Engineer: How does a small helical binder grip a surface where exposed aromatic and aliphatic side chains lie among charged ones? It has to cover the greasy parts without stranding the polar groups beside them. The target is a DUF4219 domain-containing protein from Penicillium, possibly just one domain of it, and the binder is a 68-residue minibinder.

Target sequence: METASILSATKGEKLKDETQWRTWFSRVRTYAKQKDVWELCDPDAVTAEVAAASPESERLTIRPEPRTKPRVPAYPEEGDAEEKRTWRDRMDLFKIEHSNWQIETKGLNDVNDFISTYIDPVHYLEVSPLETPYERLVYLKSRFGETVAYREEIRMKWRYFST

Starting binder: SKEDMKLVLIKAYHVYFFIFFKKNTGNEERKKKYIKKGKKIAKEIAAYKDQLSERQLSMLKEMEEELQ

The predicted pose of the binder on its target:
């Protein structure tokens, strides 16, 4: 069908304006899910604090906190045998936590690279200060996607500044 | 110049988004980062103050107040 051919023909197209938004966003979401980081990137997700303040919190998607880089446990140079055994246990936990943090961070970096690859270069300057896929998707959705109430204020303020 | 004003408009959009991000994060370290980034860009806009309208200067002041 022509509609299916049109969607297939836009596969891999760079985001330039609102006409590509739905197809482009679907590709980014699919890629982020393959990297197991979509929950951290979803521009429609809210923090737990915002959800707890909402009477309709059951309908909201909660954005989890990204892992923070774990700190290497300090070796107790002057510790006794028990203190050094405790340090070894903490090192074992650190290795697991560090691996999980590395996997998540790589997934997020891969999504960032994917976004950069598939936006039109005219948007590079606008996107470059935004460090995370979440920030980039919130911004791009506000520019090219569906307007949501809490982001419409930003658009209107910017339009007013621009006049 | 027109090129300067296009850059200023992009910077203004970023300031509004960093104000939004700082209001919508529960993480205090991330909030501090957004405030710092917003302040830096607002200073970059202020460098063009001779080219800004009175309305734009008022809005820049509001941006700066939001980032305190």
């Amino acid at each position: 069908m022509e509609t299916a051919s049109i969607l297939s023909a836009t596969k891999g197209e760079k985001l330039k304006d609102e006409t590509q938004w739905r197809t482009w966003f679907s590709r980014v979401r699919t890629y982020a899910k393959q990297k197991d980081v979509w929950e951290l990137c979803d521009p429609d997700a809210v923090t737990a604090e915002v959800a707890a303040a909402s009477p309709e919190s059951e309908r909201l998607t909660i954005r989890p906190e990204p892992r923070t880089k774990p700190r290497v446990p300090a070796y107790p140079e002057e510790g006794d045998a028990e203190e050094k055994r405790t340090w070894r246990d903490r090192m074992d936990l650190f290795k697991i936590e560090h691996s999980n943090w590395q996997i998540e961070t790589k997934g997020l970096n891969d999504v960032n690279d994917f976004i950069s690859t598939y936006i039109d270069p005219v948007h590079y300057l606008e996107v470059s200060p935004l460090e995370t896929p979440y920030e980039r998707l919130v911004y791009l959705k506000s520019r090219f996607g569906e307007t949501v109430a809490y982001r419409e204020e930003i658009r209107m303020k910017w339009r007013y500044f621009s006049t | 110049s027109k090129e300067d004003m296009k850059l200023v408009l992009i910077k203004a959009y970023h300031v509004y988004f960093f104000i939004f991000f700082k209001k919508n994060t529960g993480n205090e370290e991330r909030k501090k980062k957004y405030i710092k980034k917003g302040k830096k860009i607002a200073k970059e806009i202020a460098a063009y103050k001779d080219q800004l309208s009175e309305r734009q200067l008022s809005m820049l002041k509001e941006m700066e107040e939001e980032l305190q």

Analyst: Every structure and effect here comes from a computational model, with nothing measured in a lab. The binder's first helix lies along the target, from Phe161 and Trp158 past Tyr139 to Leu130. Its second helix meets the target's Glu65, Glu131 and Glu135, and its third sits against the target's C-terminal end. Each design is compared with the best so far, which we call the reference.

Engineer: What happens with Thr25His+Tyr34Asn, in the binder's first loop and second helix?

Analyst: The pair is strongly disfavored by the calculation, and the model cannot place the binder reliably. In the reference, Thr25 only grazes the target's Thr47, while Tyr34 lies against target Glu135 and hydrogen-bonds to it. A short asparagine may not reach that far, but the two changes cannot be judged separately.

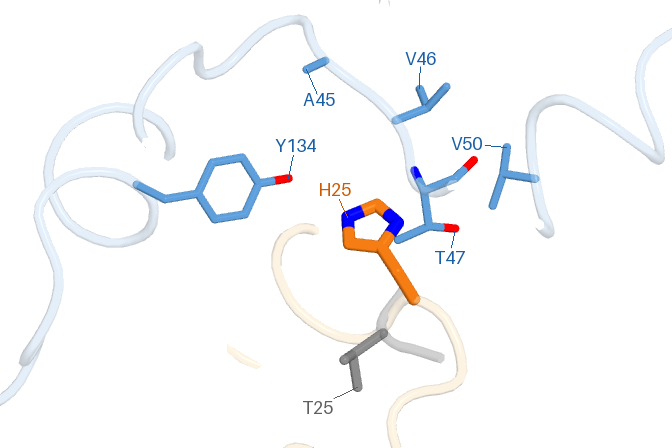
Thr25His is overlaid on the earlier design's pose near target Thr47, Val50 and Tyr134, with the old side chain gray, the new one orange and target residues blue. Each close-up shows one of several predicted models, with close polar atoms joined by dashes; the text follows the consensus of the predictions, so the two can differ.

Engineer: And Gly26Lys, in the same loop?

Analyst: The calculation is indifferent to it, so the reference stays. Glycine just brushes the target's Glu49, and lysine brushes both Glu49 and Glu65 without forming a salt bridge. A flexible, exposed charge probably gains little from merely being near acids. Elsewhere, binder Arg55 loses a hydrogen bond to target Thr163.

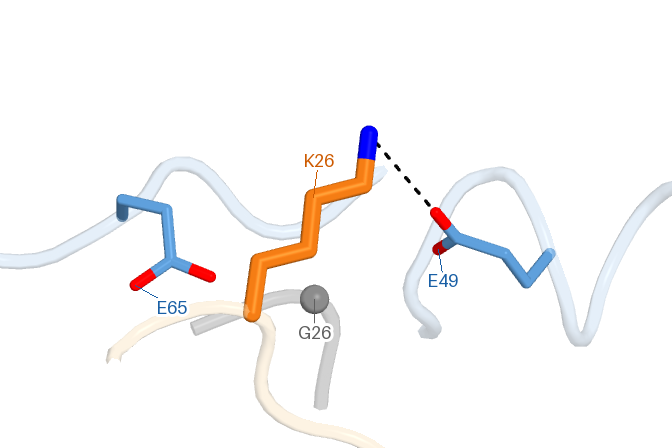
Gly26Lys is shown with target Glu49 and Glu65.

Engineer: What about Val8Asn+Asn24Gln, toward opposite ends of the first helix?

Analyst: Together they are predicted to impair binding severely, leaving no trustworthy placement. Val8 normally rests on the target's Phe161, whereas Asn24 only skims target Thr47 and Val50. Putting a polar amide against an aromatic ring is a plausible cost, though neither change is seen alone.

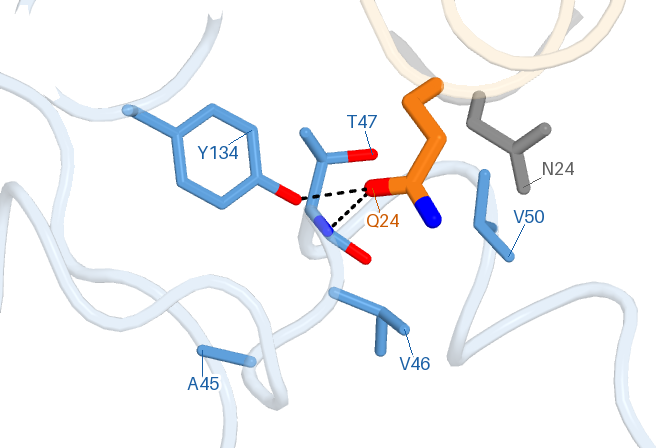
Asn24Gln is shown near target Thr47, Val50 and Tyr134.

Engineer: How does Ile10Met+His14Gln fare, a turn apart on that helix?

Analyst: It is favored by the calculation and becomes the reference. Ile10 touches only the target's Glu126, while the longer, unbranched methionine also reaches Leu125. Gln14 keeps the histidine's hydrogen bond to the backbone of target Glu126 and now leans on Tyr139. Binder Ile41 picks up target Pro129, and binder Arg30 leaves Pro66. Wider nonpolar coverage with the backbone bond intact may explain the gain, but the credit belongs to the pair.

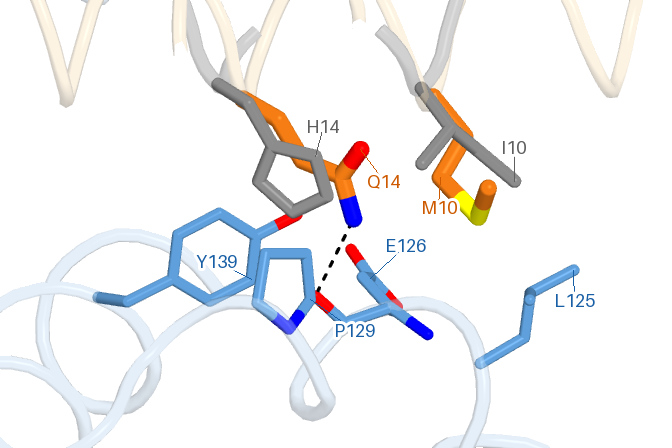
Ile10Met+His14Gln is shown with target Leu125, Glu126, Pro129 and Tyr139.

Engineer: With those in place, what does Phe17Leu do in the middle of the helix?

Analyst: It is predicted to improve binding and is carried forward. Phenylalanine contacts the target's Val138, Tyr139, Ser142 and Ile154, and leucine keeps only Tyr139. However, binder Phe20 now settles on Val138, and binder Asn27 hydrogen-bonds to target Glu65. My inference is that the phenyl ring is somewhat too bulky here, and a smaller side chain lets its neighbors seat better.

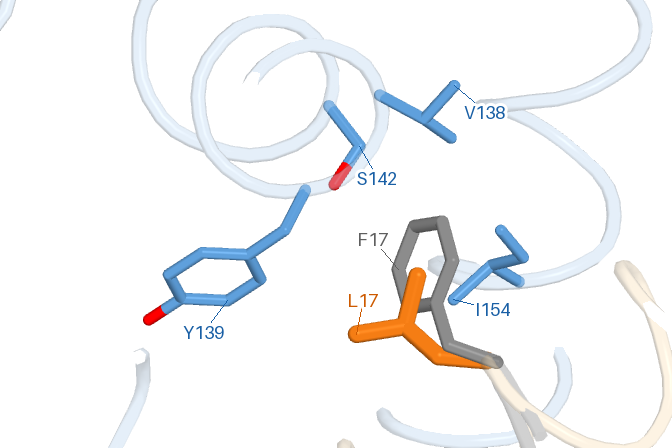
Phe17Leu is shown with target Val138, Tyr139, Ser142 and Ile154.

Engineer: Does Met63Trp, on the third helix, make a difference?

Analyst: Predicted binding is essentially unchanged, and methionine stays. Either side chain rests on the target's Phe161, so the large indole finds no new partner. Binder Gln14 loses its bond to target Glu126, Gln14 and Phe18 leave target Pro129, and binder Lys23 approaches the similarly charged target Lys157, all without a clear net cost.

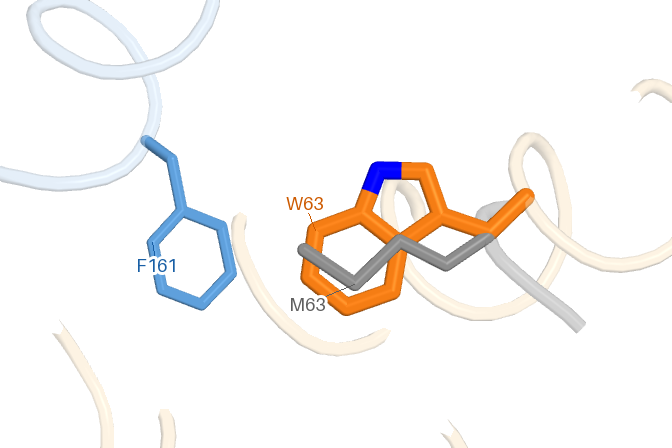
Met63Trp is shown with target Phe161.

Engineer: What about Leu17Tyr?

Analyst: The calculation strongly disfavors it. Tyrosine extends beyond the target's Tyr139 to Val138 and Ile154, but binder Phe20 comes off Val138 and the bond from binder Asn27 to target Glu65 disappears. That fits a position with limited room, since tyrosine is longer still than phenylalanine. Touching more of the target need not mean fitting it better.

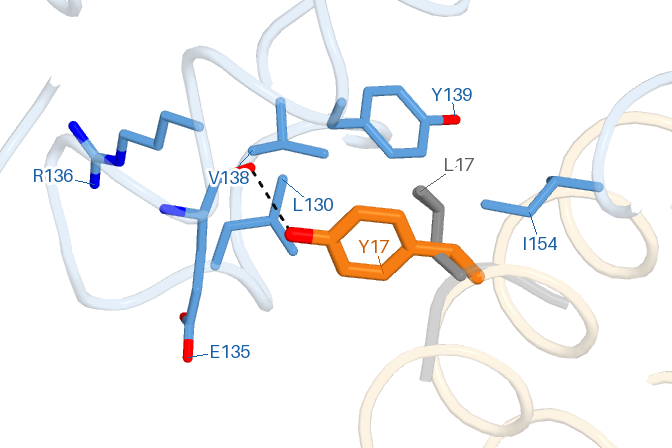
Leu17Tyr is shown with target Glu135, Val138, Tyr139 and Ile154.

Engineer: And Phe18Leu, one residue along?

Analyst: A large loss of binding is predicted. Phe18 covers Pro129 and Leu130 in a target loop, while leucine hardly reaches Leu130. Binder Tyr13 also loses target Arg143, and Phe20 loses Val138. New contacts from binder Asn24 and Ile41 do not compensate. This nonpolar loop seems to need the ring's reach and broad face, so the same substitution has opposite effects at adjacent positions.

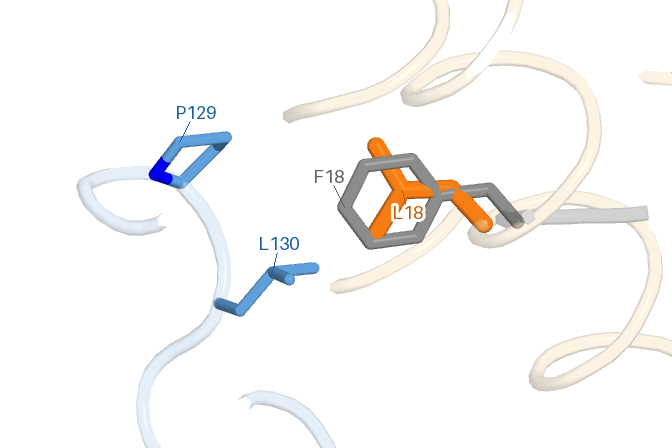
Phe18Leu is shown with target Pro129 and Leu130.

Engineer: How does Tyr13Ile do, also on the first helix?

Analyst: It is disfavored by the calculation. Tyr13 sits among the target's Tyr139, Arg143, Ile154 and Trp158 and hydrogen-bonds to Ser142. Isoleucine retains much of that packing, but it misses Ile154 and has no hydroxyl to offer the serine. This spot appears to reward a long ring with a polar tip.

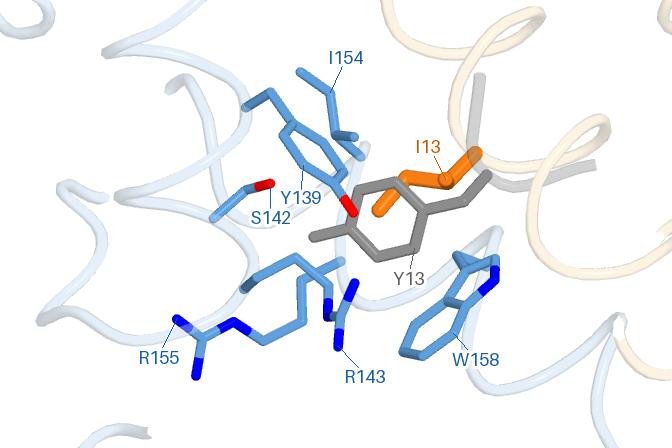
Tyr13Ile is shown with target Tyr139, Ser142, Arg143, Ile154 and Trp158.

Engineer: What does Met10His give?

Analyst: It is predicted to impair binding, so Met10 remains. Histidine keeps the target's Glu126 but gives up Leu125, which suggests that methionine's flexible, nonpolar reach matters. Binder Asn24 gains a bond to target Arg63, while Gln14 and Phe18 lose their hold on target Glu126 and Pro129. Those same losses are tolerated with Met63Trp, so they are unlikely to be the whole explanation.

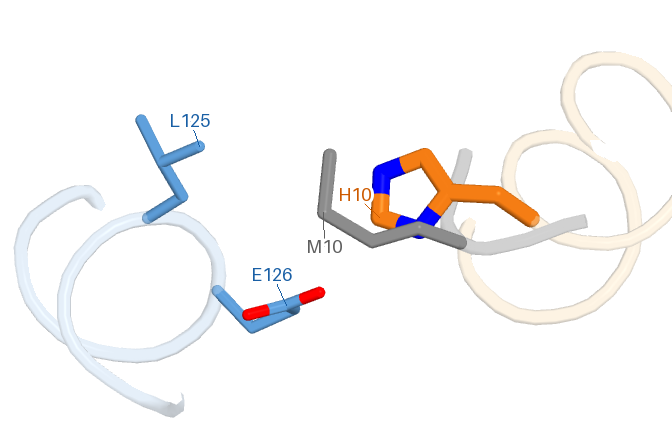
Met10His is shown with target Leu125 and Glu126.

Engineer: On the third helix, what about Arg55Ala+Gln56Trp?

Analyst: This pair is heavily disfavored by the calculation, and no dependable complex emerges. In the reference, Arg55 hydrogen-bonds to the backbone of the target's Tyr160 and Thr163, and Gln56 to that of Phe161. Alanine's side chain cannot make such bonds, and tryptophan is a bulky substitute for an amide. The binder probably loses its grip on the target's tail, though either change could be responsible.

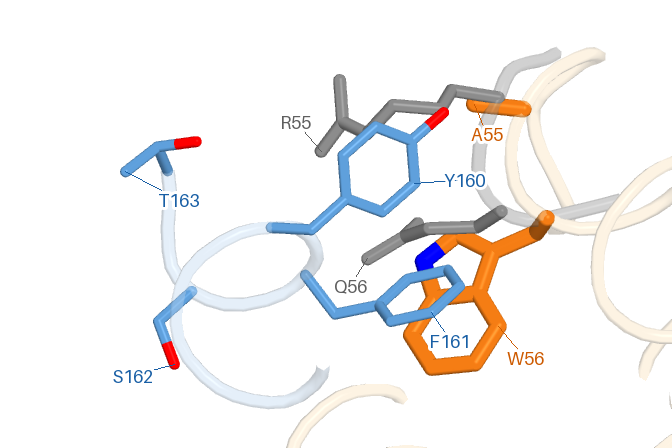
Arg55Ala+Gln56Trp is shown with target Tyr160, Phe161, Ser162 and Thr163.

Engineer: And Gln56Trp+Met59Gln?

Analyst: Here too, binding is predicted to be greatly impaired. Trp56 touches the target's Phe161 without the backbone hydrogen bond, and Gln59 keeps Phe161 but loses methionine's contact with Tyr160. The first helix also loosens: Val8 leaves target Phe161, and both Leu9's hydrogen bond and Tyr16's packing with target Trp158 go. Tryptophan at 56 is common to both pairs, which makes it a suspect without isolating it.

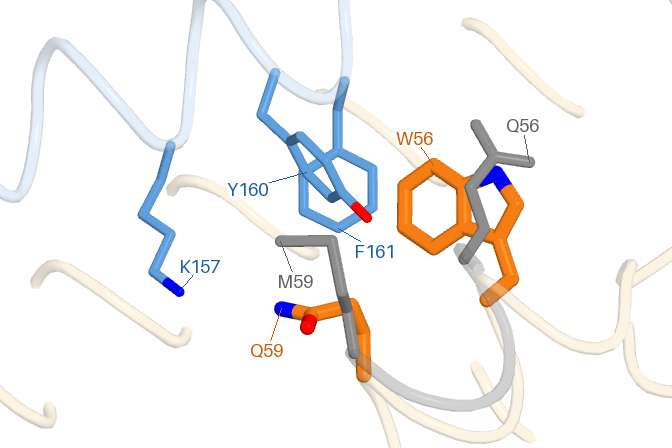
Gln56Trp+Met59Gln is shown with target Lys157, Tyr160 and Phe161.

Engineer: Back on the first helix, how does Leu17His fare?

Analyst: The calculation favors it, making this the new reference. Histidine adds the target's Val138 and Ile154 to leucine's Tyr139 contact, and binder Phe20 stays on Val138. Binder Tyr13 gains a bond to the backbone of target Ser142, Gln14 settles on Tyr139, and Phe21 reaches Leu130, although Asn27 lets go of Glu65. Tyrosine at 17 touches the same target residues as histidine, so that list cannot explain their different outcomes. A compact five-membered ring probably fills the space without crowding it.

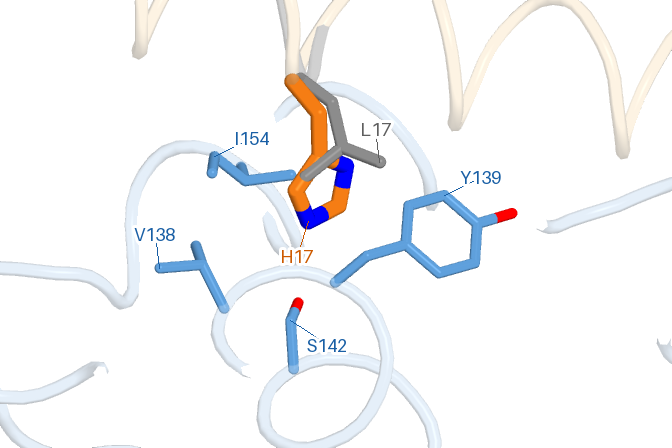
Leu17His is shown with target Val138, Tyr139, Ser142 and Ile154.

Engineer: What does Arg55Gln do by itself?

Analyst: It is about neutral in the calculation, and arginine is kept. Arg55 bonds to the backbone of the target's Tyr160, Phe161 and Thr163. Glutamine retains the Tyr160 backbone bond and still hydrogen-bonds to Thr163, so a positive charge appears unnecessary.

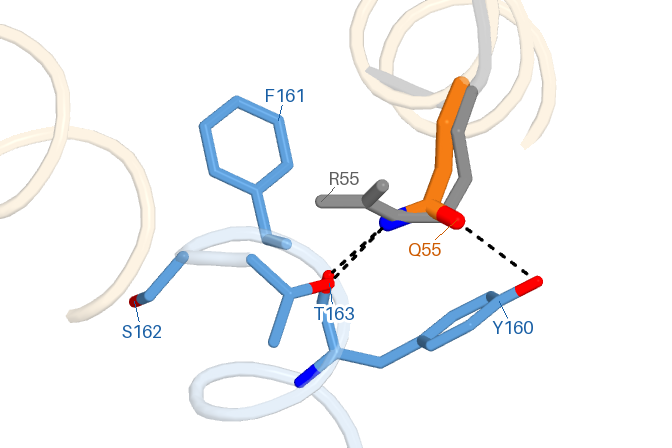
Arg55Gln is shown with target Tyr160, Phe161, Ser162 and Thr163.

Engineer: And Arg55Lys?

Analyst: Predicted binding again stays level, leaving the reference as it is. Lysine lacks arginine's bonds to the backbone of target Phe161 and Thr163, but it lies against Tyr160, bonds to its backbone and reaches the Thr163 side chain. A reasonably long hydrogen-bond donor seems sufficient.

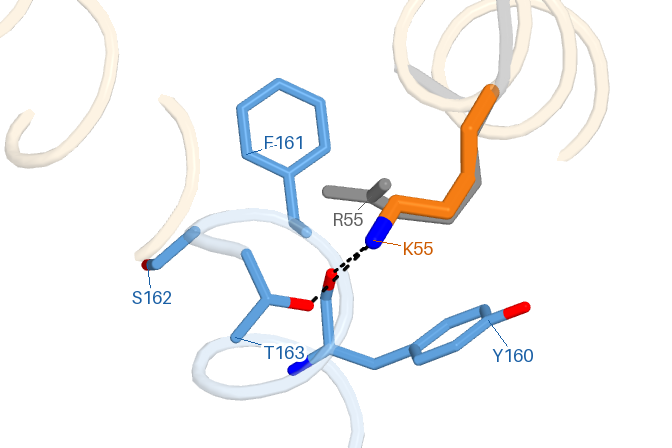
Arg55Lys is shown with target Tyr160, Phe161, Ser162 and Thr163.

Engineer: What about Gln56Gly?

Analyst: That change is predicted to impair binding. Glutamine both packs against the target's Phe161 and bonds to its backbone, whereas glycine scarcely touches it. Binder Leu9 loses target Trp158 and Ser162 contacts, and Gln14 leaves Tyr139, despite new contacts from binder Met5, Ala12 and Gln51. The amide probably helps position the target's tail, and glycine may also weaken the binder's helix.

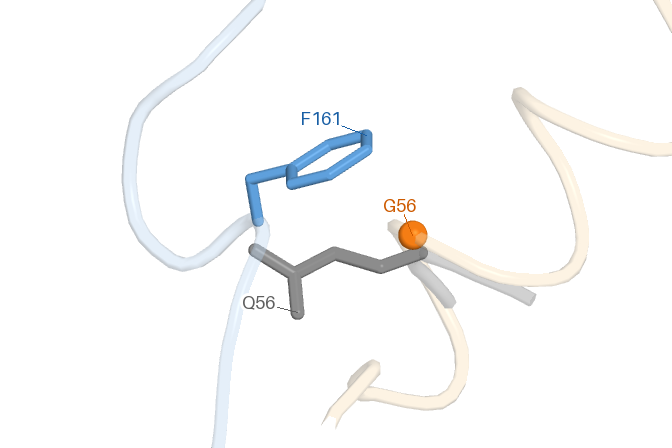
Gln56Gly is shown with target Phe161.

Engineer: Which design comes out best overall?

Analyst: The one carrying Ile10Met+His14Gln+Phe17His, with the histidine reached by way of leucine. It is strongly favored over the start by the calculation and has a confidently modelled interface, though whether it really binds is unknown.

Final binder: SKEDMKLVLMKAYQVYHFIFFKKNTGNEERKKKYIKKGKKIAKEIAAYKDQLSERQLSMLKEMEEELQ

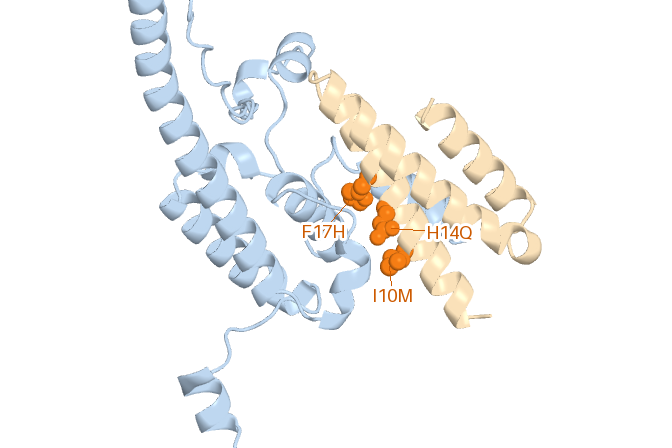
The whole final complex is shown with the target pale blue, the binder pale orange and the side chains that differ from the start as orange spheres.

Engineer: So what does this target want from a binder?

Analyst: The predictions favor a first helix with closely matched side-chain sizes. That means tyrosine at 13 reaching target Ser142, phenylalanine at 18 covering target Pro129 and Leu130, and a compact residue at 17, with histidine preferred to leucine. They also favor Met10 reaching target Leu125, together with Gln14 bonding to the Glu126 backbone.

At the target's tail, they favor glutamine at 56 and accept arginine, lysine or glutamine at 55. Binder Val8 and Met59 on target Phe161, and Tyr34 on target Glu135, look worth keeping, although that evidence comes only from paired changes. Extra charge at 26 or bulk at 63 brings no predicted gain. The calculations argue against crowding position 17, shortening the aromatics at 13 and 18, placing histidine at 10, or removing the amide at 56.